# Side-chain mutations in a minibinder against a Bacteroidota cyclic nucleotide-binding protein

A surface that mixes oily and polar groups poses a chemical problem: a binder must shield the former from water without leaving the latter buried and unpaired. The helical site examined here, on a cyclic nucleotide-binding protein from Bacteroidota, presented such a mixture, with phenylalanine, leucine and methionine beside acidic and amide side chains.

Target sequence: MKQLHECISENIQIIKDDLSEIISKFQFRDLKKGEYLLMSGNKCREMAFIESGYLRMFDLADGKEITLWIGSNSSFITSLSSFVFETPNYWNIQAVTDCKLLVISRQAHFELLKRFPKWMEFDNLLLARSFALLEQSMFSQLHTTAQQRYQVLFEENPAIFNHVPLQHIASMLGIMPETLSRLRKNLSRPIS

Starting binder sequence: MTLKEKFGKEFVEIVKRFIENFRKAGMKNEASREFLENLERYAKVYYGEKFAKEIKKEIEEFFS

The predicted pose of the binder on its target:
């Protein structure tokens, strides 16, 4: 639970005893590559913190997988509307690699929100980050080139290219795998 | 100002950014309405009725 402790304490000022109680509500969960944390049509009852591995969040449109986001270590992942409102969700969340997760139930999460103002502060930071990423995913193609989107991803999380199949990364960037392969070849040279 | 009020105001600004992006993209349809109504419901749960009503007003103005 060291990574979860660091993630929370680096983003908010919180006393040791409160942080320990918050962390105590998380439970370990392992997923093997290909296993699902959440399947479309099910209710999402958990929020997960990724200690290690990669999870992809995607939907099916006309039989084609559309990747919304790929989460990696020290990130939280959930189907927010389903988690908050207890409604069936539209997303699949699947392990792309073997994953070690820490999960918190909906019930425990909302109990913590009532008891710990610092947890509310942290949750709001997660929310703001989530909507910023969603905004970029939905609208970035109106304002950016494929090269710009690739470059940002490479600078922020270069390890993703070593662990996640190219097709899922390309789907997340809104480009064809062949386009992404060309971008990697042309832009992998050292900056002079 | 309370923490809840601060975050509620910040969330309203997030909603306004989504509305502006939907307007620029020409996405004034059932899908964008449903998305924004989900944000209204989220605000009601986390920040209270005041901010949910403010967001509802923004949605109604966008689709009017």
């Amino acid at each position: 639970m060291k990574q979860l402790h660091e993630c929370i304490s680096e983003n908010i000022q919180i006393i040791k005893d409160d942080l320990s109680e918050i962390i105590s509500k998380f439970q370990f969960r392992d997923l093997k590559k290909g296993e699902y944390l959440l399947m479309s049509g099910n209710k999402c009852r958990e929020m997960a913190f990724i200690e290690s591995g990669y999870l992809r969040m995607f939907d099916l449109a006309d039989g084609k997988e559309i990747t919304l986001w790929i989460g990696s270590n020290s990130s939280f992942i959930t189907s927010l509307s389903s988690f908050v409102f207890e409604t069936p969700n539209y997303w699949n969340i699947q392990a792309v690699t073997d994953c070690k997760l820490l999960v918190i139930s909906r019930q425990a999460h909302f109990e913590l929100l009532k008891r710990f103002p610092k947890w509310m502060e942290f949750d709001n930071l997660l929310l703001a980050r989530s909507f910023a990423l969603l905004e970029q995913s939905m609208f970035s193609q109106l304002h950016t080139t494929a090269q710009q989107r690739y470059q940002v991803l490479f600078e922020e999380n270069p390890a993703i290219f070593n662990h996640v199949p190219l097709q899922h990364i390309a789907s997340m960037l809104g480009i064809m795998p062949e386009t992404l392969s060309r971008l990697r070849k042309n832009l992998s040279r050292p900056i002079s | 100002m309370t923490l809840k009020e601060k975050f509620g105001k910040e969330f309203v600004e997030i909603v306004k950014r989504f509305i502006e992006n939907f307007r620029k993209a020409g996405m004034k349809n059932e899908a964008s309405r449903e998305f924004l109504e989900n944000l209204e419901r989220y605000a009601k749960v986390y920040y209270g009725e005041k901010f949910a009503k403010e967001i509802k007003k923004e949605i109604e103005e966008f689709f009017s």

All structures and outcomes were computed, not measured in an assay. Each candidate was built on and compared with the reference, the best design up to that point, which was initially the starting binder. Mutations were confined to the 64-residue binder, and all residues numbered 80 or higher belonged to the target.

## Phe11→Met + Asn21→His

Phe11→Met + Asn21→His was predicted to destabilize the complex severely. In the reference, both residues lay on helix 1, where Phe11 rested against target Leu127 and Phe131, and Asn21 hydrogen-bonded to Glu135 and touched Phe139. The candidate could not be placed reliably, so the lost phenyl ring and altered hydrogen-bond geometry remained only possible causes.

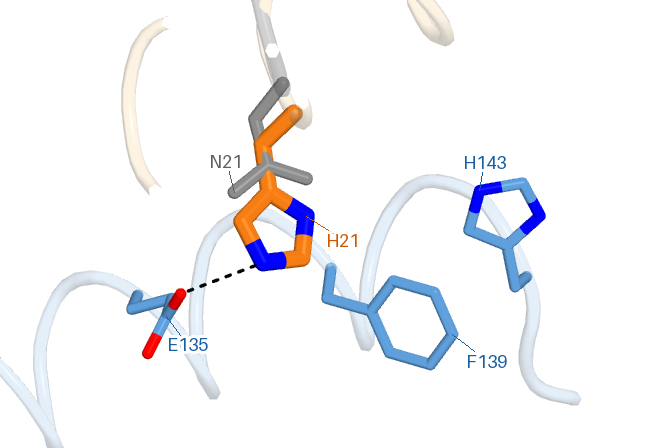
Asn21→His is shown with the old side chain in gray, the new one in orange, and target Glu135, Phe139 and His143 in blue. Throughout, dashed lines are the polar contacts of just the one model drawn; the text goes by what most predictions agree on, which may be fewer bonds.

## Phe7→Asn + Phe22→Met

Phe7→Asn + Phe22→Met was expected to reduce affinity greatly. These rings had occupied opposite ends of helix 1, Phe7 against target Met120, Glu121 and Asn124, and Phe22 against Met138 and Phe139. No dependable binding mode emerged, perhaps because a small amide and a flexible thioether replaced broad, rigid surfaces.

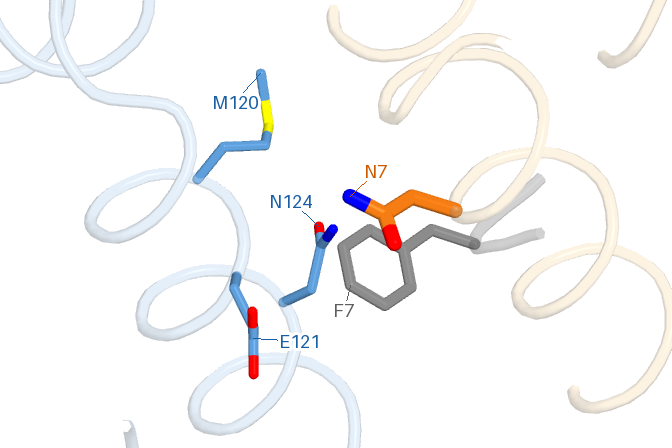
Phe7→Asn is shown beside target Met120, Glu121 and Asn124.

## Ile14→Val + Asn21→Leu

For Ile14→Val + Asn21→Leu, the prediction was strong destabilization. On helix 1, valine shortened a side chain that had touched target Phe131, while leucine could not reproduce the hydrogen bond from Asn21 to Glu135. Either change could have contributed, and the binder's placement was uncertain.

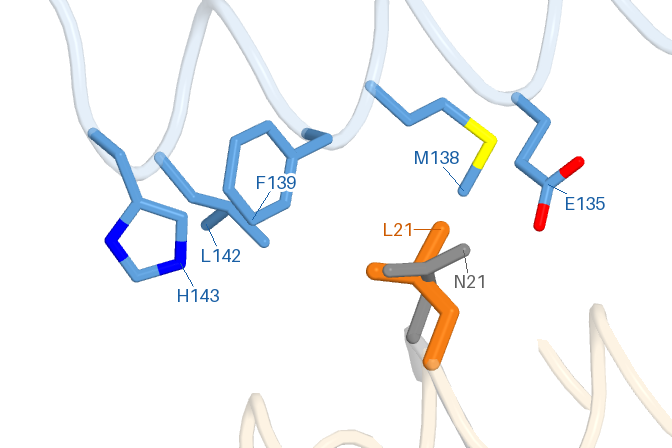
Asn21→Leu appears with target Glu135, Met138, Phe139, Leu142 and His143.

## Phe7→Ser + Asn21→Tyr

Combining Phe7→Ser + Asn21→Tyr was expected to reduce affinity sharply. Serine was probably too small to cover target Met120 as Phe7 had, and tyrosine may have been too long to pair with Glu135. The modelled arrangement was too uncertain to confirm either idea.

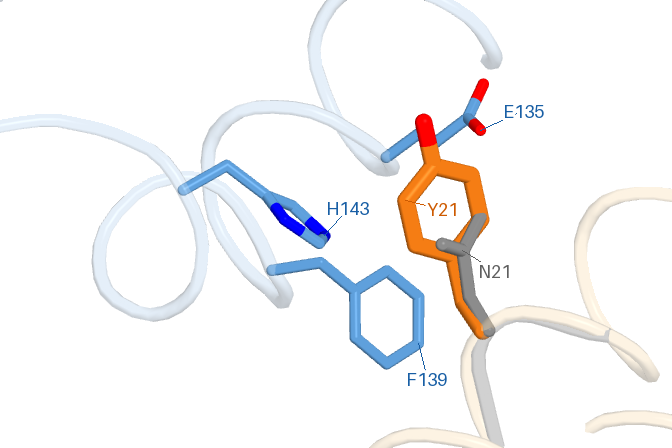
Asn21→Tyr is overlaid on the reference pose near target Glu135, Phe139 and His143.

## Phe35→Trp + Tyr42→Asn

Phe35→Trp + Tyr42→Asn was predicted to make the complex far less stable. On helix 2, Phe35 had met target Leu134 and Met138, while Tyr42 had covered Leu80, Val84 and Phe85. Enlarging one ring and exchanging the other for an amide plausibly disturbed these nonpolar patches, although no trustworthy geometry was obtained.

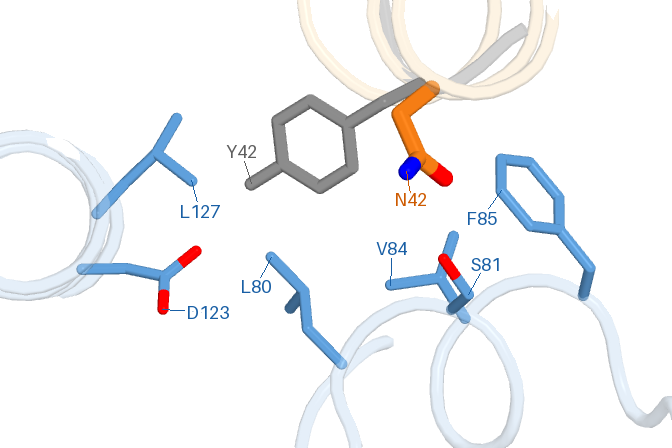
Tyr42→Asn is overlaid on the reference pose beside target Leu80, Val84 and Phe85.

## Lys4→Asn + Phe7→Arg

A large reduction in affinity was expected from Lys4→Asn + Phe7→Arg. Both original side chains, early in helix 1, had leaned on target Met120. Asparagine lacked lysine's long hydrocarbon stem, and arginine brought charge to an aromatic position. Nearby Glu121 apparently offered too little compensation, but the new contacts could not be determined.

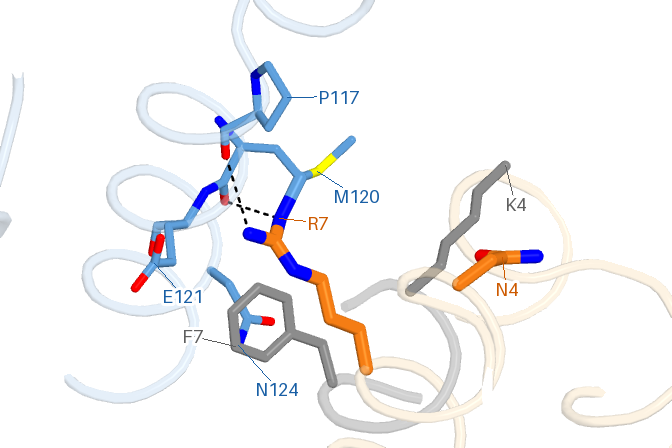
Lys4→Asn + Phe7→Arg is drawn with target Pro117, Met120, Glu121 and Asn124.

## Ile14→Phe + Arg17→Asn

Ile14→Phe + Arg17→Asn was predicted to destabilize the complex. Position 14 switched from target Phe131 to Ala128, and its helix 1 neighbor at 17 lost a salt bridge to Glu135 without finding another partner. Binder Phe18, Phe22 and Met27 gained contacts, but Lys4 left Met120, Phe7 left Asn124 and Phe11 left Phe131. This pattern suggested an unfavorable shift of the helix.

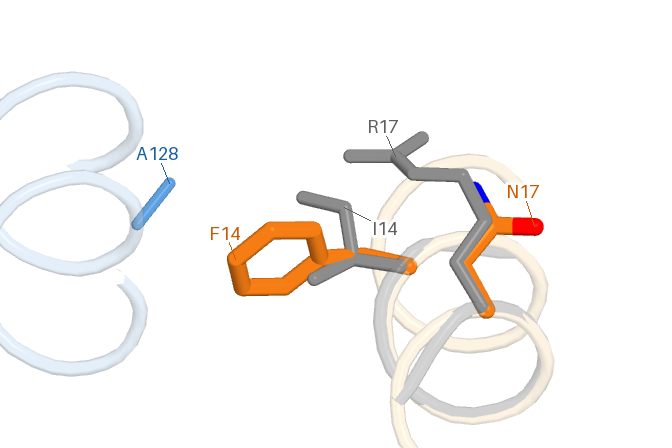
Ile14→Phe + Arg17→Asn is shown near target Ala128, with the reference binder laid onto the new pose.

## Asn21→Phe + Phe22→Tyr

With Asn21→Phe + Phe22→Tyr, expected affinity fell steeply. The first mutation removed the amide that had bonded to target Glu135, and the second added a hydroxyl to a ring lying against Met138 and Phe139. Polarity may thus have been misplaced at both positions, though the candidate had no well-defined orientation.

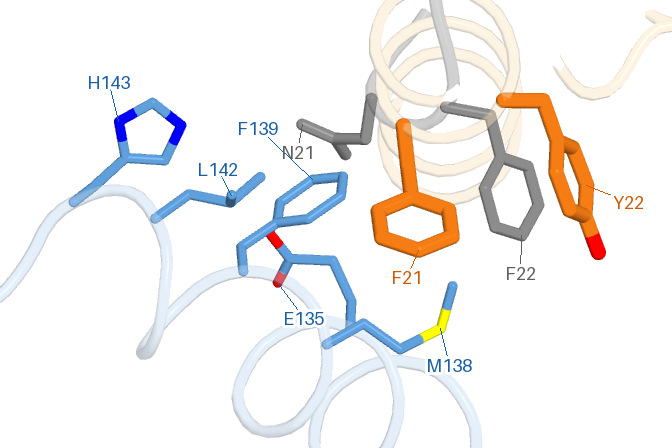
Asn21→Phe + Phe22→Tyr appears beside target Glu135, Met138 and Phe139.

## Leu3→Phe + Arg17→Met

Leu3→Phe + Arg17→Met was predicted to destabilize the complex greatly. Leu3 had touched target Pro117 from the start of helix 1, and Arg17 had paired with Glu135. Without a credible bound structure, the effects of added bulk and lost charge remained unclear. The starting binder stayed the reference.

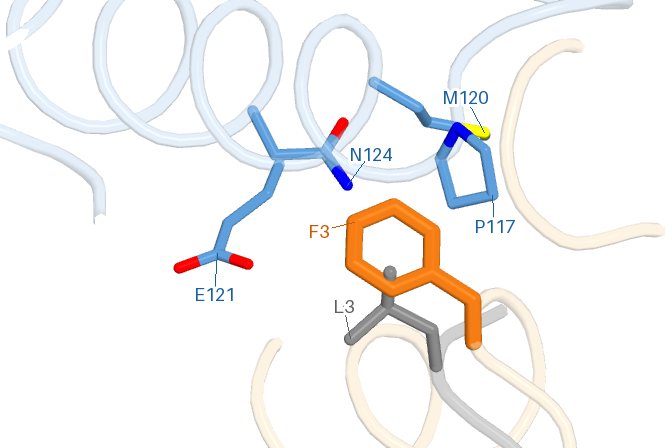
Leu3→Phe is shown with target Pro117, Met120, Glu121 and Asn124.

## Asn38→Met + Tyr42→Phe

Asn38→Met + Tyr42→Phe was predicted to stabilize the complex greatly. On helix 2, Asn38 had only grazed target Ser81 and Phe85, whereas methionine settled against both. Phe42 kept Leu80 and Val84 and traded Phe85 for Leu127 and Phe131. Binder Tyr46 also reached Leu127, which Phe11 released, and hydrogen-bonded to Asp123.

Removing an amide and a hydroxyl probably let helix 2 fit this oily surface better, although neither mutation was tested alone. Both were carried forward in the new reference.

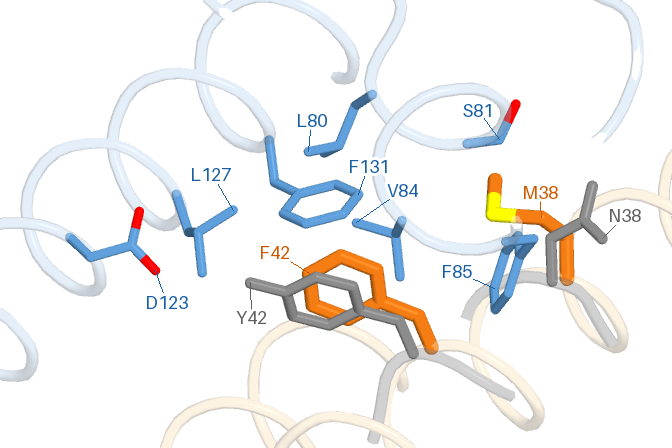
Asn38→Met + Tyr42→Phe is drawn among target Leu80, Ser81, Val84, Phe85, Leu127 and Phe131.

## Phe18→Val + Phe22→Val

Phe18→Val + Phe22→Val was expected to reduce affinity drastically. Both helix 1 rings had covered target Met138 and Phe139, with Phe18 also reaching Phe131 and Glu135. Valine, short and less suited to helices, probably could not fill that space. No reliable pose was found.

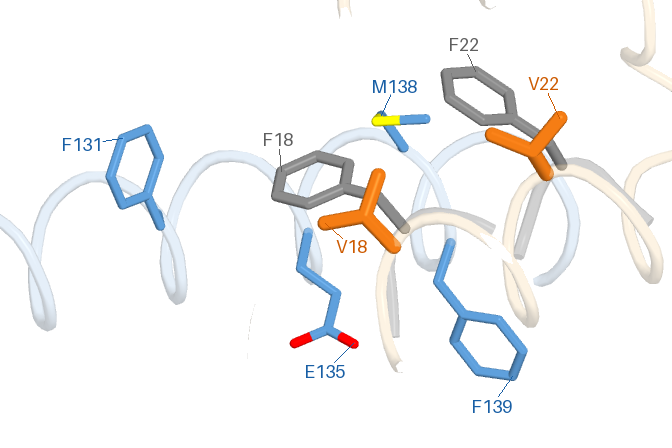
Phe18→Val + Phe22→Val appears with target Phe131, Glu135, Met138 and Phe139.

## Arg17→Lys + Phe42→Tyr

Strong destabilization was predicted for Arg17→Lys + Phe42→Tyr. Lysine retained the charge but not the salt bridge to target Glu135. Tyr42 kept the ring's contacts, added Phe85 and hydrogen-bonded to Ser81, including its backbone. Binder Ala25 and Met27 gained contacts, but Ile14 lost Phe131, Phe18 lost Phe139 and Met38 lost Phe85. The new hydrogen bonds apparently did not offset the combined losses.

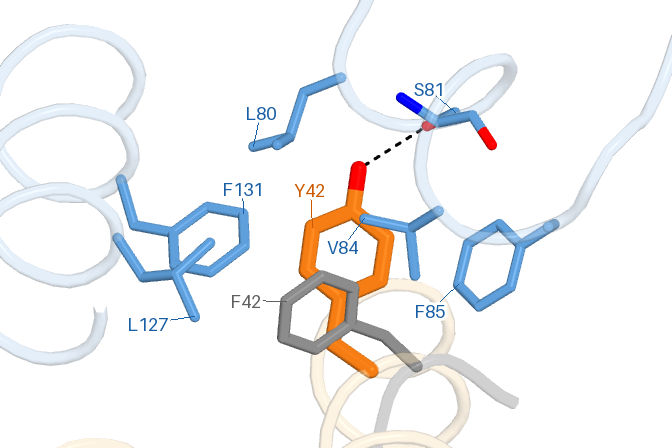
Phe42→Tyr is shown among target Leu80, Ser81, Val84, Phe85, Leu127 and Phe131.

## Met27→Asn + Phe35→Leu

The Met27→Asn + Phe35→Leu candidate was expected to have much lower affinity. Met27, in a binder loop, had merely brushed target Phe139, and asparagine made no lasting contact. Leu35 held Met138 but lost Leu134, which binder Phe18 picked up. Reduced coverage at position 35 was a plausible cause, though an effect on the loop could not be excluded.

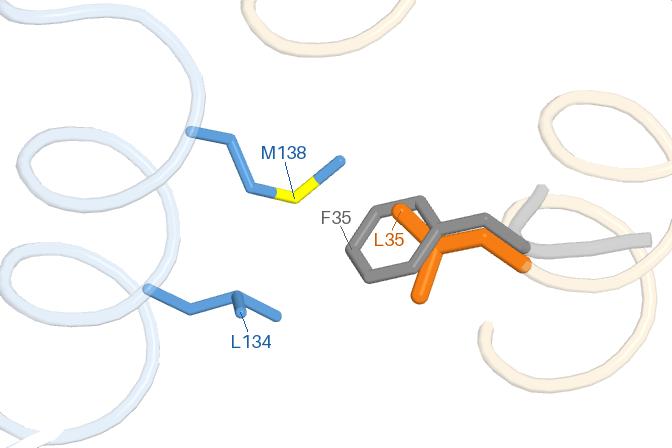
Phe35→Leu is drawn beside target Leu134 and Met138.

## Arg17→Gln + Phe35→Tyr

Arg17→Gln + Phe35→Tyr was predicted to destabilize the complex severely. Glutamine removed the charge facing target Glu135, while tyrosine added a hydroxyl to the ring that had met Leu134 and Met138. Burying that group could have been costly, but the binder's position was unresolved.

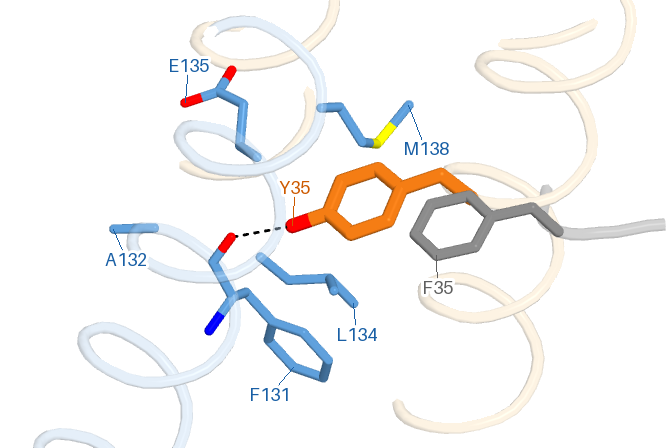
Phe35→Tyr appears near target Phe131, Leu134, Glu135 and Met138.

## Ile14→Glu + Arg17→Lys

Introducing Ile14→Glu + Arg17→Lys was expected to reduce affinity sharply. Neither new side chain engaged the target consistently, ending their respective contacts with Phe131 and Glu135. Binder Ala25, Met27 and Met38 found new partners, while Phe18 left Phe139 and Met38 left Phe85. A carboxylate at 14 may have been poorly suited to a nonpolar patch near an acidic residue.

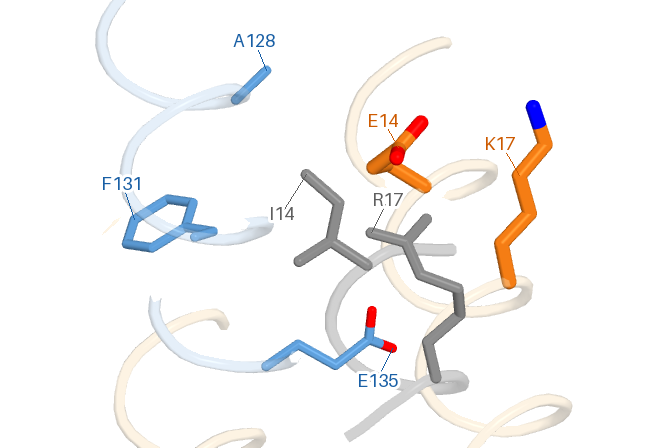
Ile14→Glu + Arg17→Lys is shown with target Ala128, Phe131 and Glu135.

## Ile14→Gln + Val45→Phe

Introducing Ile14→Gln + Val45→Phe was expected to enhance affinity. Gln14 left target Phe131 to lie against Ala128 and hydrogen-bond to its backbone, presumably through the amide donor that glutamate lacked. On helix 2, Phe45 met the same Val84, Phe85 and Phe110 as valine had, perhaps covering them more fully.

Binder Phe18 moved from Phe139 to Ala132, Ala25 reached Phe139, Met27 reached Met138, and Met38 left Phe85. The Arg17 salt bridge to Glu135 disappeared, suggesting that it was dispensable in this setting. The mutations' contributions could not be separated, and both passed into the new reference.

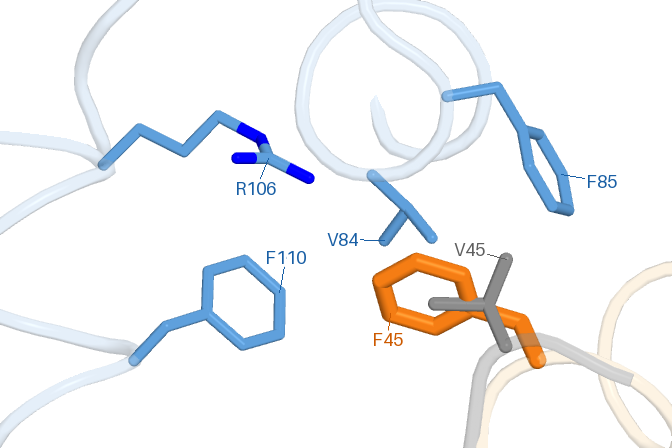
Val45→Phe is drawn with target Val84, Phe85, Arg106 and Phe110.

## Leu3→Pro + Phe11→Val

Leu3→Pro + Phe11→Val was predicted to destabilize the complex. Pro3 gave up target Pro117 and only skimmed Met120, while Val11 no longer reached Phe131. Binder Tyr47 gained a contact with Met120, apparently too little to make up for the shorter side chains on helix 1.

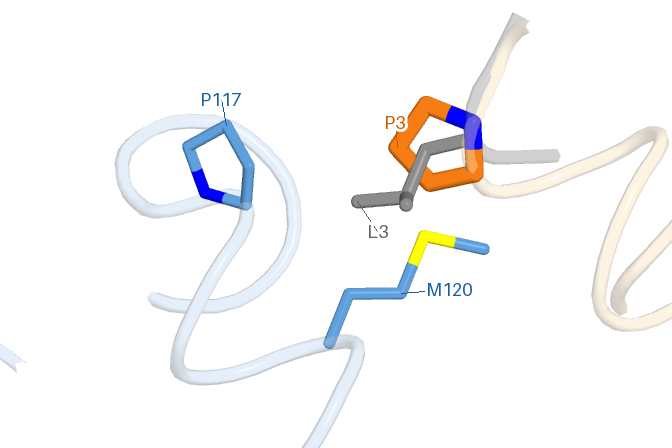
Leu3→Pro appears beside target Pro117 and Met120.

## Phe11→Arg + Tyr46→Arg

A large reduction in affinity was predicted for Phe11→Arg + Tyr46→Arg. Arg11 stayed against target Phe131 and hydrogen-bonded to Asn124. On helix 2, Arg46 kept Leu127 and formed a salt bridge with Asp123, but abandoned Val84 and Phe110. Binder Glu10 and Ala25 gained contacts, whereas Gln14 and Tyr47 lost packing against Ala128 and Asn124, respectively. The new polar bonds probably did not repay the lost packing and the cost of partly dehydrating two charges.

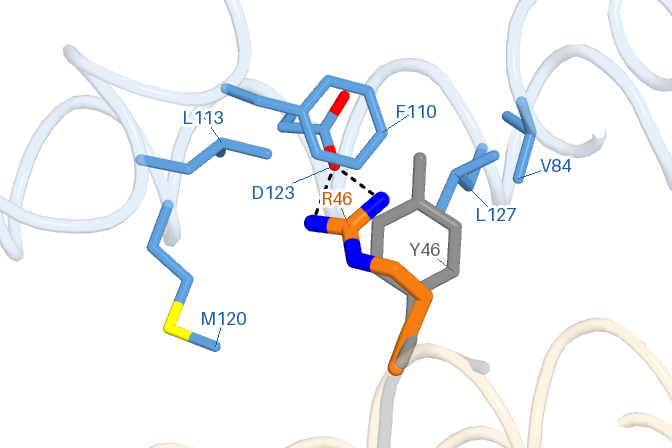
Tyr46→Arg is shown among target Val84, Phe110, Asp123 and Leu127.

## Ile14→Gln + Asn38→Met + Tyr42→Phe + Val45→Phe

The best design overall carried these four mutations, which together were expected to enhance affinity greatly over the starting binder.

Final binder sequence: MTLKEKFGKEFVEQVKRFIENFRKAGMKNEASREFLEMLERFAKFYYGEKFAKEIKKEIEEFFS

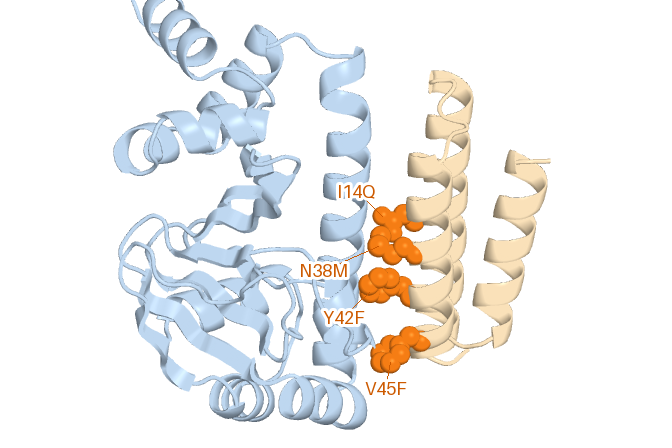
The final complex is shown with the target in pale blue, the binder in pale orange and the mutated side chains as orange spheres.

The predictions favored a broad aromatic face spanning both helices. On binder helix 1, Phe7 covered target Met120, Phe11 and Phe18 met Phe131, and Phe22 lay against Met138 and Phe139. On helix 2, Phe35 met Leu134 and Met138, Met38 and Leu39 touched Phe131, and Phe42, Phe45 and Tyr46 surrounded Val84. Flexible, nonpolar methionine at 38 was favored together with a hydroxyl-free ring at 42, as was a large ring at 45 together with glutamine at 14.

The favored hydrogen bonds came from neutral binder side chains: Gln14 to the target's Ala128 backbone, Asn21 to Glu135, and Tyr47 to Asn124. Every candidate that replaced Arg17 fared worse, yet the final design lacked its salt bridge, so the contacts did not establish its role.

The predictions disfavored candidates that shrank the interface rings, placed charge at 7, 11, 14 or 46, or replaced Asn21 or Phe35. Added hydrogen bonds or salt bridges did not rescue candidates in which important packing appeared to be lost. Because mutations always came in pairs, these preferences applied most firmly to the combinations tested.